# Designing a minibinder against a CsoR family regulator

The target is a CsoR family transcriptional regulator from Bacillota. The site lies on the helices of its C-terminal portion and the short tail that follows them.

Target sequence: MEHMNHDMHKHTHRENQEIIDLINRLNRLEGQVRGIKTMVESDVYCDDILIQVAAVKSALDAFASQLFAQHIKTCVVRDIQAGKAEIVDELMTTVKRLTR

Starting binder, 82 residues: MSERERERLYREYRRRLEAHREEYAARLDGADDPRERRRIKLEMLDGFAELATAHARRVGMDQLALAKLEALEFFLEEVFAR

Co-folded model of the target and the binder:
């Protein structure tokens, strides 16, 4: 019997600090994107704008990596404790999909 | 198997994980093409899985999931922490 959860999304077992860290990364990303917008509006040299675009891409990759690493820790604790050894193979499949 | 032998085999497993990661880090440093870099990363992960399986064959297949998890952590440190 499914437990009634009013949230439309699946929940993970992340600690509050891990959530705060992810949000802080996203807040920095928002600022970086706004900075790029300002540079375009101010007619900054294209080369300087492209350097900042590369930095945003790198920061977004770092965010995705951190989010995924936290997901692995959550899955490992829950499913190994439940004896579900096959979940590690599923994790490896997911990692392959996310590897760029 | 004695606890001492199990510990020796575990230290050997960690050494093999480290060596495997170092080899692939060097290959990644020498590759600029994104598709080649992805192929190298996926090859590295497959090799980590093979090392975990080989370790489990030596210490007991009930240790396979834990061995694979440790190998995955080595992979993530190389690919995602950099």
């Amino acid at each position: 019997m499914e437990h009634m959860n009013h949230d439309m999304h699946k929940h993970t077992h992340r600690e509050n600090q891990e959530i705060i860290d992810l949000i802080n990364r996203l807040n920095r990303l928002e600022g970086q994107v706004r900075g790029i917008k300002t540079m375009v509006e101010s007619d900054v040299y294209c080369d300087d704008i492209l350097i900042q675009v590369a930095a945003v891409k790198s920061a977004l990759d770092a965010f995705a990596s951190q989010l995924f690493a936290q997901h692995i820790k959550t899955c490992v604790v829950r499913d190994i404790q439940a004896g579900k050894a096959e979940i590690v193979d599923e994790l490896m499949t997911t990692v392959k999909r996310l590897t760029r | 198997m004695s606890e001492r032998e199990r510990e020796r085999l575990y230290r050997e497993y960690r050494r093999r994980l480290e060596a495997h990661r170092e080899e692939y880090a060097a290959r990644l440093d020498g590759a600029d093409d994104p598709r080649e870099r992805r192929r190298i990363k996926l090859e590295m992960l497959d090799g980590f899985a093979e090392l975990a399986t080989a370790h489990a064959r030596r210490v007991g297949m009930d240790q396979l999931a834990l061995a694979k998890l440790e190998a995955l952590e080595f992979f993530l440190e190389e690919v995602f922490a950099r």

The binder meets the site mainly through its second and third helices. Each step alters the current lead, the best design so far, and is compared with it. All structures and binding outcomes here are a computer model's predictions, not measurements.

## Step 1: Met61 to Gln

What happens when binder Met61, in helix 3 and without a steady target contact, becomes Gln?

Predicted binding is about the same, and the current lead stays. Gln makes no steady contact either, which probably explains why the added polarity matters little.

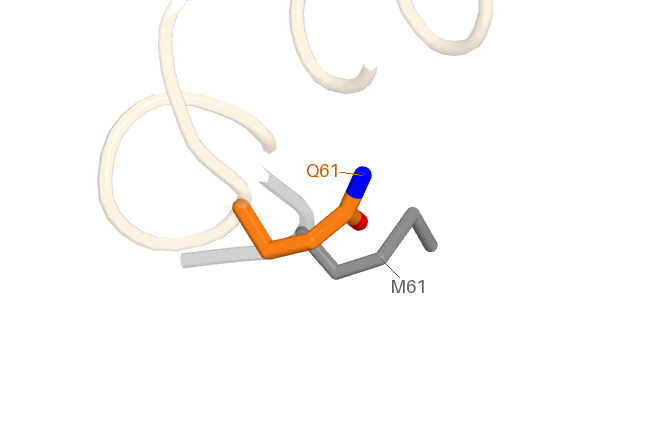
Met61 to Gln, with no target residue near enough to draw; close-ups show old side chains in gray, new ones in orange and target residues in blue. Throughout, dashed lines are the polar contacts of just the one model drawn; a bond that most other predictions lack is treated as absent in the text.

## Step 2: Leu76 to Ile

Binder Leu76, in helix 3, rests against target Phe68 and Val95. How does its isomer Ile fare?

Predicted binding is stronger, and the change is kept. Ile holds both contacts and adds target Ser65. Binder Leu72 also gains target Leu91 and Met92, and binder Phe80 gains target Leu98. Branching closer to the backbone may let this hydrophobic face settle more snugly.

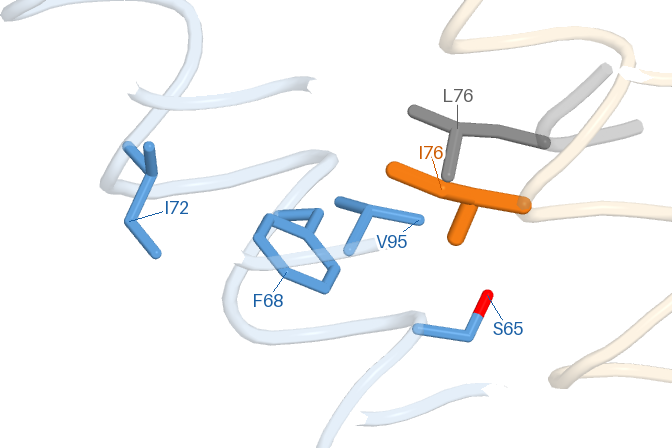
Leu76 to Ile, beside target Ser65, Phe68, Ile72 and Val95.

## Step 3: Ala71 to Gly

Binder Ala71, in helix 3, has no steady target contact. What follows from changing it to Gly?

The result is a predicted gain, and this becomes the current lead. Gly makes no contact itself, but binder Ile76 gains a backbone hydrogen bond with target Ser65, and binder Phe80 reaches target Phe68 and Thr99. Glycine usually destabilizes helices, yet here it may allow a useful adjustment.

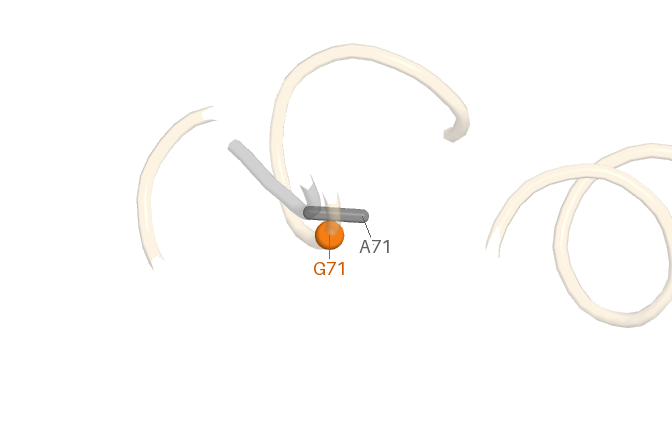
Ala71 to Gly, with no target residue close enough to show.

## Step 4: Ala31 to Thr

Does it matter if binder Ala31, a loop residue with no steady target contact, becomes Thr?

The prediction hardly moves, so Ala stays. Thr also finds no partner on the target.

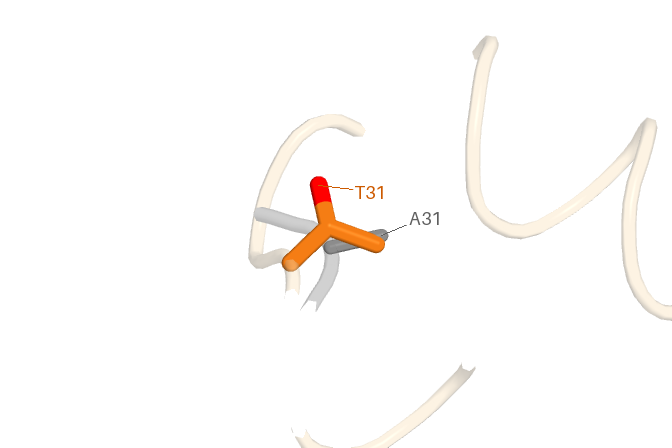
Ala31 to Thr, with no target residue in drawing range.

## Step 5: Ala65 to Met, Phe75 to Tyr, Phe80 to Arg

In binder helix 3, Ala65 touches target Ile80 and Ala85, and Phe75 touches target Val95. Binder Phe80, in the tail, lies against target Asp61, Ala64, Ser65, Phe68, Leu98 and Thr99. What do Met, Tyr and Arg, respectively, do here?

The variant is far less likely to bind, by the model, and is dropped. It cannot be placed reliably, so its contacts are unknown. Added bulk, a hydroxyl and a charge all arrive at largely nonpolar patches, and this step cannot separate their effects.

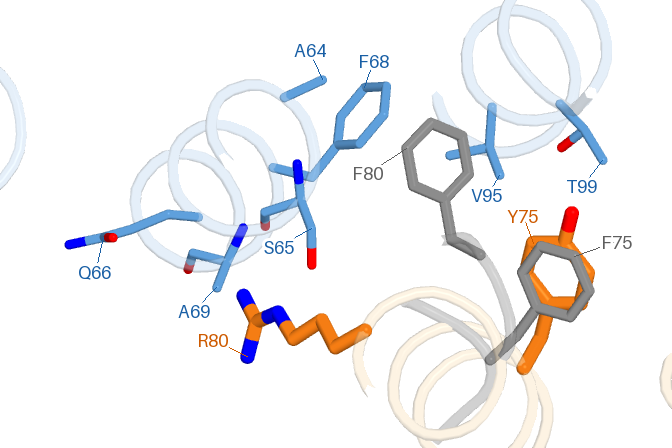
Phe80 to Arg and Phe75 to Tyr, laid onto the earlier design's pose near target Ser65, Phe68, Val95 and Thr99.

## Step 6: Ala49 to Ile

Binder Ala49, in helix 2, touches target Met92. How does the larger Ile do?

There is a large predicted loss, so Ala stays. Ile still touches Met92, but target Lys96 loses its packing with binder Leu42 and its salt bridge with binder Asp46. The backbone hydrogen bond between binder Ile76 and target Ser65 also goes. The extra bulk may wedge helix 2 away.

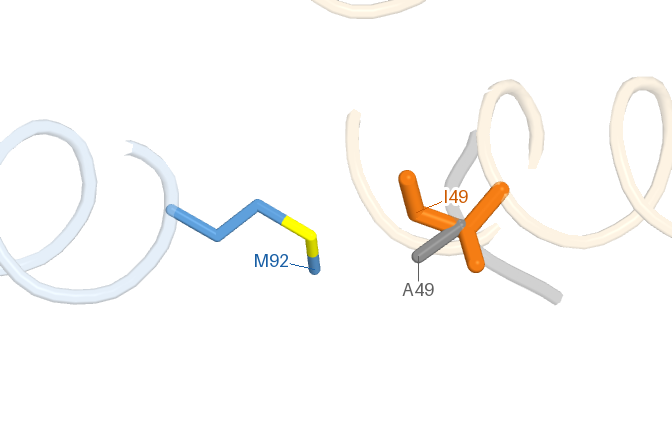
Ala49 to Ile, next to target Met92.

## Step 7: Lys68 to Ile

Binder Lys68, in helix 3, lies against target Val88 and forms a salt bridge with target Asp89. What if it becomes Ile?

Predicted binding is much weaker, and Lys is retained. No dependable bound arrangement emerges. Lysine offers a hydrocarbon stem to the valine and a positive tip to the aspartate, so losing that charge pairing is a likely cause.

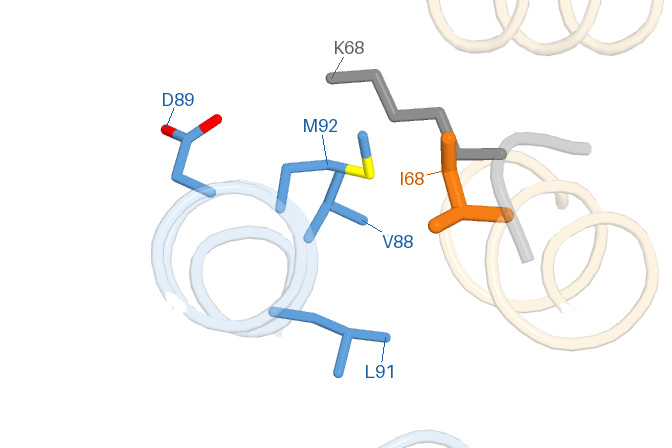
Lys68 to Ile, among target Val88, Asp89, Leu91 and Met92.

## Step 8: Glu73 to Leu

Binder Glu73, in helix 3, leans on target Ile72. What is the effect of Leu in its place?

The model makes binding far less likely, and the current lead stands. Leu still touches Ile72, and a couple of contacts appear elsewhere. However, binder Phe80 loses target Asp61 and Thr99, and binder Ile76 loses its backbone hydrogen bond with target Ser65. The binder's end seems to shift, though the contacts do not show why.

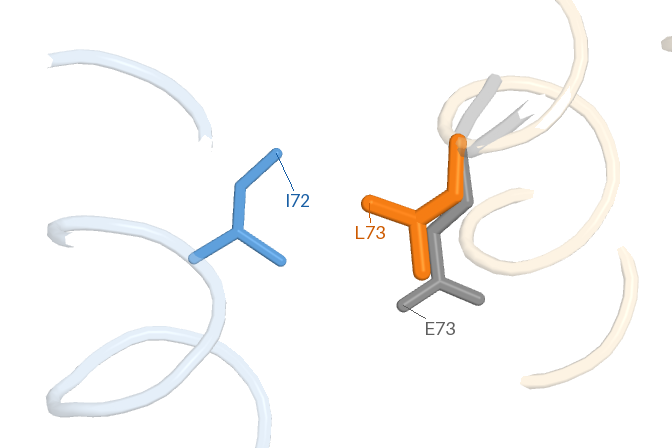
Glu73 to Leu, alongside target Ile72.

## Step 9: Leu42 to Ala, Phe80 to Val, Ala81 to Glu

Binder Leu42, in helix 2, touches target Lys96 and Thr99. In the binder's tail, Phe80 covers the patch around target Phe68, and Ala81 touches target Asp61. How do Ala, Val and Glu, respectively, fare?

They bring a large predicted loss and are discarded. The model finds no trustworthy placement. Two hydrophobic side chains shrink while an acid arrives near an acid, and any of these could contribute.

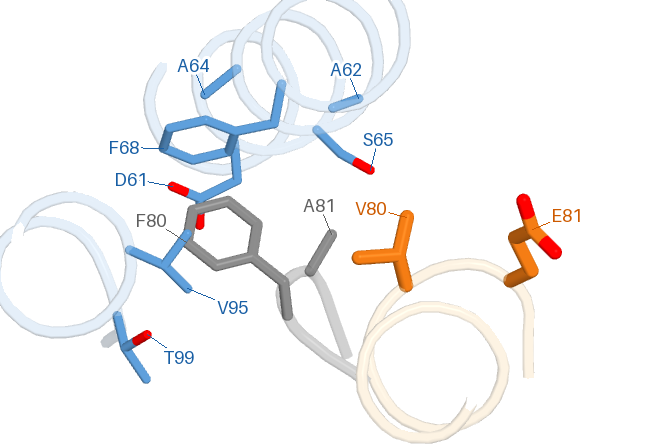
Phe80 to Val and Ala81 to Glu, laid onto the earlier design's pose near target Asp61, Ser65, Phe68 and Thr99.

## Step 10: Phe80 to Arg

What happens when binder Phe80, spanning the patch from target Asp61 to Thr99, becomes Arg with no other change?

Predicted binding is far weaker, so Phe stays. Arg touches only target Ser65. Binder Ile76 loses target Val95 and its backbone hydrogen bond with Ser65, while binder Ala81 loses target Asp61. A flexible, charged chain apparently cannot replace the broad ring. This change alone could account for the loss in step 5, without clearing its companions.

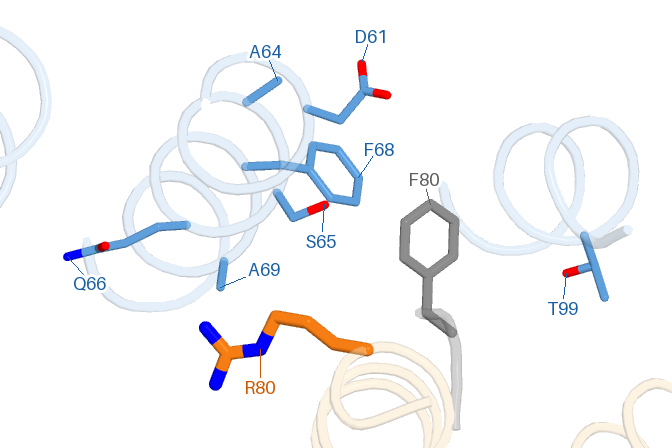
Phe80 to Arg, facing target Asp61, Ala64, Ser65, Phe68 and Thr99.

## Step 11: Asp62 to Glu, Leu66 to Trp, Leu72 to Ile

In binder helix 3, Asp62 has no steady target contact, Leu66 touches target Ile80, and Leu72 touches target Leu91, Met92 and Val95. What comes of Glu, Trp and Ile, respectively?

The design is more likely to bind, by the model, and all three changes enter the current lead. Trp spreads across target Val77, Ile80 and Gln81. Ile keeps Leu91 and Met92 but gives up Val95, and Glu makes no steady contact. The wider coverage by Trp is a plausible reason, though no change is tested alone.

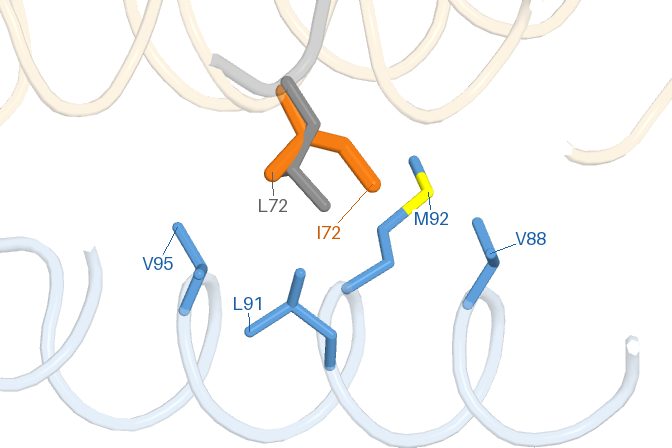
Leu72 to Ile, near target Val88, Leu91, Met92 and Val95.

## Step 12: Gly30 to Ala

Binder Gly30, in helix 1, has no steady target contact. Does Ala make a difference?

Predicted binding is essentially unchanged, and Gly remains. Ala generally suits helices better, but it too makes no steady contact.

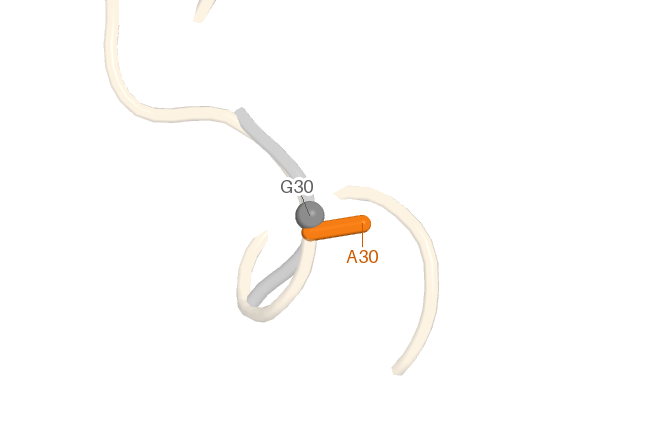
Gly30 to Ala, with no target residue near enough to appear.

## Step 13: Ala65 to Val, Glu73 to Ile, Phe75 to Arg

In binder helix 3, Ala65 meets target Ile80 and Ala85, Glu73 meets target Ile72, and Phe75 meets target Val95. How do Val, Ile and Arg, respectively, perform?

A large predicted loss follows, and none is kept. The bound arrangement is too uncertain to read. Crowding at binder position 65 or a charge beside target Val95 could contribute, as could removing Glu73, given step 8.

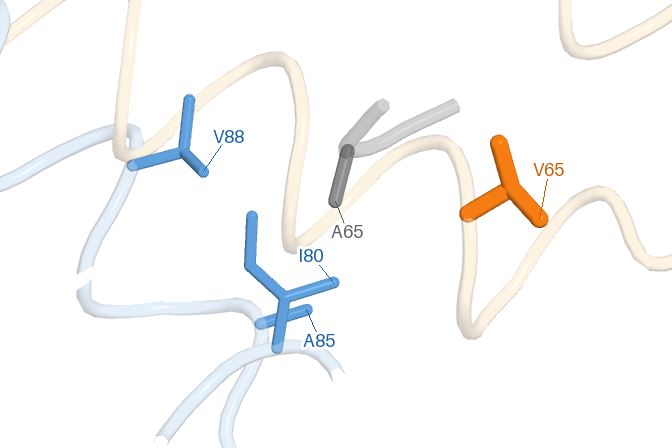
Ala65 to Val, laid onto the earlier design's pose beside target Ile80, Ala85 and Val88.

## Step 14: Ala31 to Thr, Leu42 to Glu, Trp66 to Tyr

Binder Ala31 has no steady target contact, Leu42 touches target Lys96 and Thr99, and Trp66 covers target Val77, Ile80 and Gln81. What do Thr, Glu and Tyr, respectively, bring?

Predicted binding is weaker, and the current lead holds. Thr makes no steady contact, Glu trades the leucine's packing for a salt bridge with target Arg100, and Tyr touches only Ile80. Binder Lys41 loses its hydrogen bond to the Arg100 backbone, and helix 3 contacts rearrange. Since Thr31 was neutral in step 4, reduced packing at position 42, 66 or both is the likelier cause.

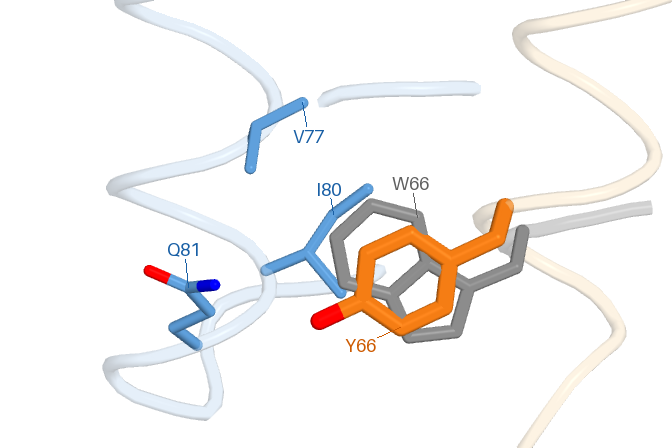
Trp66 to Tyr, opposite target Val77, Ile80 and Gln81.

## Step 15: Phe74 to Leu

Binder Phe74, in helix 3, has no steady target contact. What if it becomes Leu?

The prediction is level, so Phe stays. Leu makes no steady contact either. Binder Phe80 gains target Ser65 and loses Ala64 and Thr99, and binder Arg38 stops packing against Thr99, with little apparent consequence.

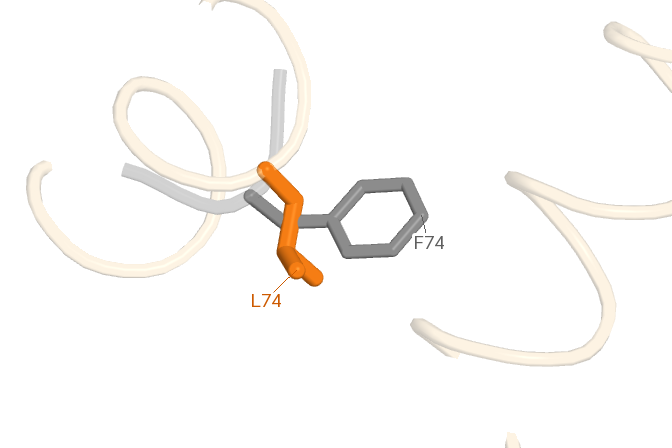
Phe74 to Leu, with no target residue close enough to draw.

## Step 16: Met61 to Gln

Binder Met61 still lacks a steady target contact. How does Gln fare in the current lead?

Predicted binding again stays about the same, and Met is retained. A few contacts shift elsewhere, but Gln remains unengaged, suggesting that this position contributes little.

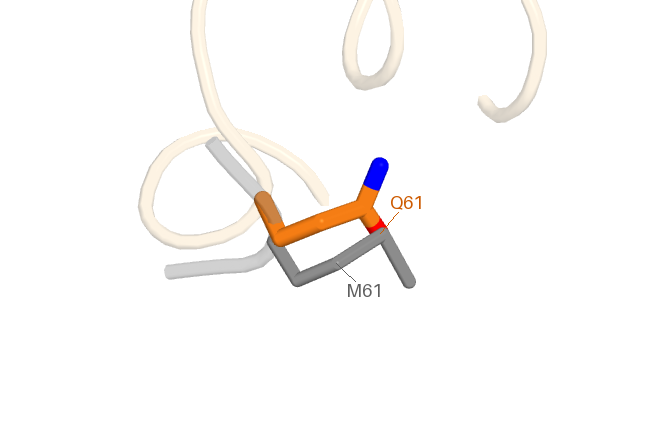
Met61 to Gln, with no target residue within drawing range.

## What this target wants from a binder

The best design comes from step 11 and carries Asp62 to Glu, Leu66 to Trp, Ala71 to Gly, Leu72 to Ile and Leu76 to Ile. Its predicted binding is far stronger than the starting binder's, and its interface is modelled with confidence.

Final sequence: MSERERERLYREYRRRLEAHREEYAARLDGADDPRERRRIKLEMLDGFAELATAHARRVGMEQLAWAKLEGIEFFIEEVFAR

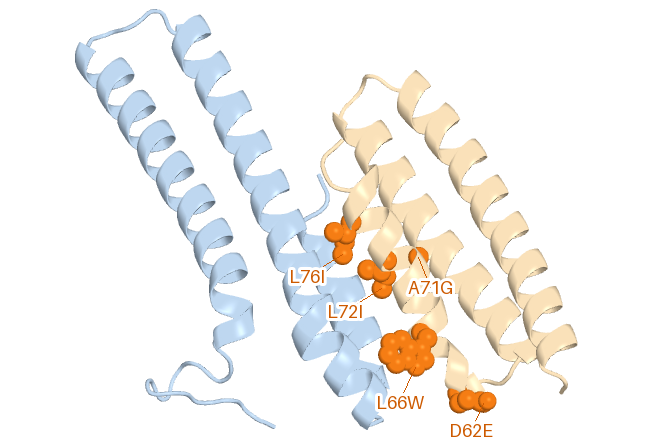
The final complex, with the target in pale blue, the binder in pale orange and side chains that differ from the start as orange spheres.

The predictions favor a hydrophobic face along binder helix 3 and its tail. Ile76 suits target Phe68 and Val95, and the ring of Phe80 covers the neighboring patch. Binder Leu69, Ile72 and Phe75 extend this face, and Trp66 covers target Val77, Ile80 and Gln81, although its benefit is not isolated. Gly71 appears to help indirectly.

Around that face, the predictions favor binder Lys68 paired with target Asp89, Glu at binder position 73 and a small residue at 49. On helix 2, the modelled interface has Leu42 and Leu45 packing against target Lys96, Asp46 pairing with its charge, and Arg38 and Lys41 hydrogen bonding to the backbone of the target's tail.

The changes to avoid, by the model, are bulk at binder position 49, Arg at 80, and hydrophobic replacements for Lys68 or Glu73. Enlarging Ala65 or replacing Leu42 or Phe75 also looks risky, though those changes appear only in combinations.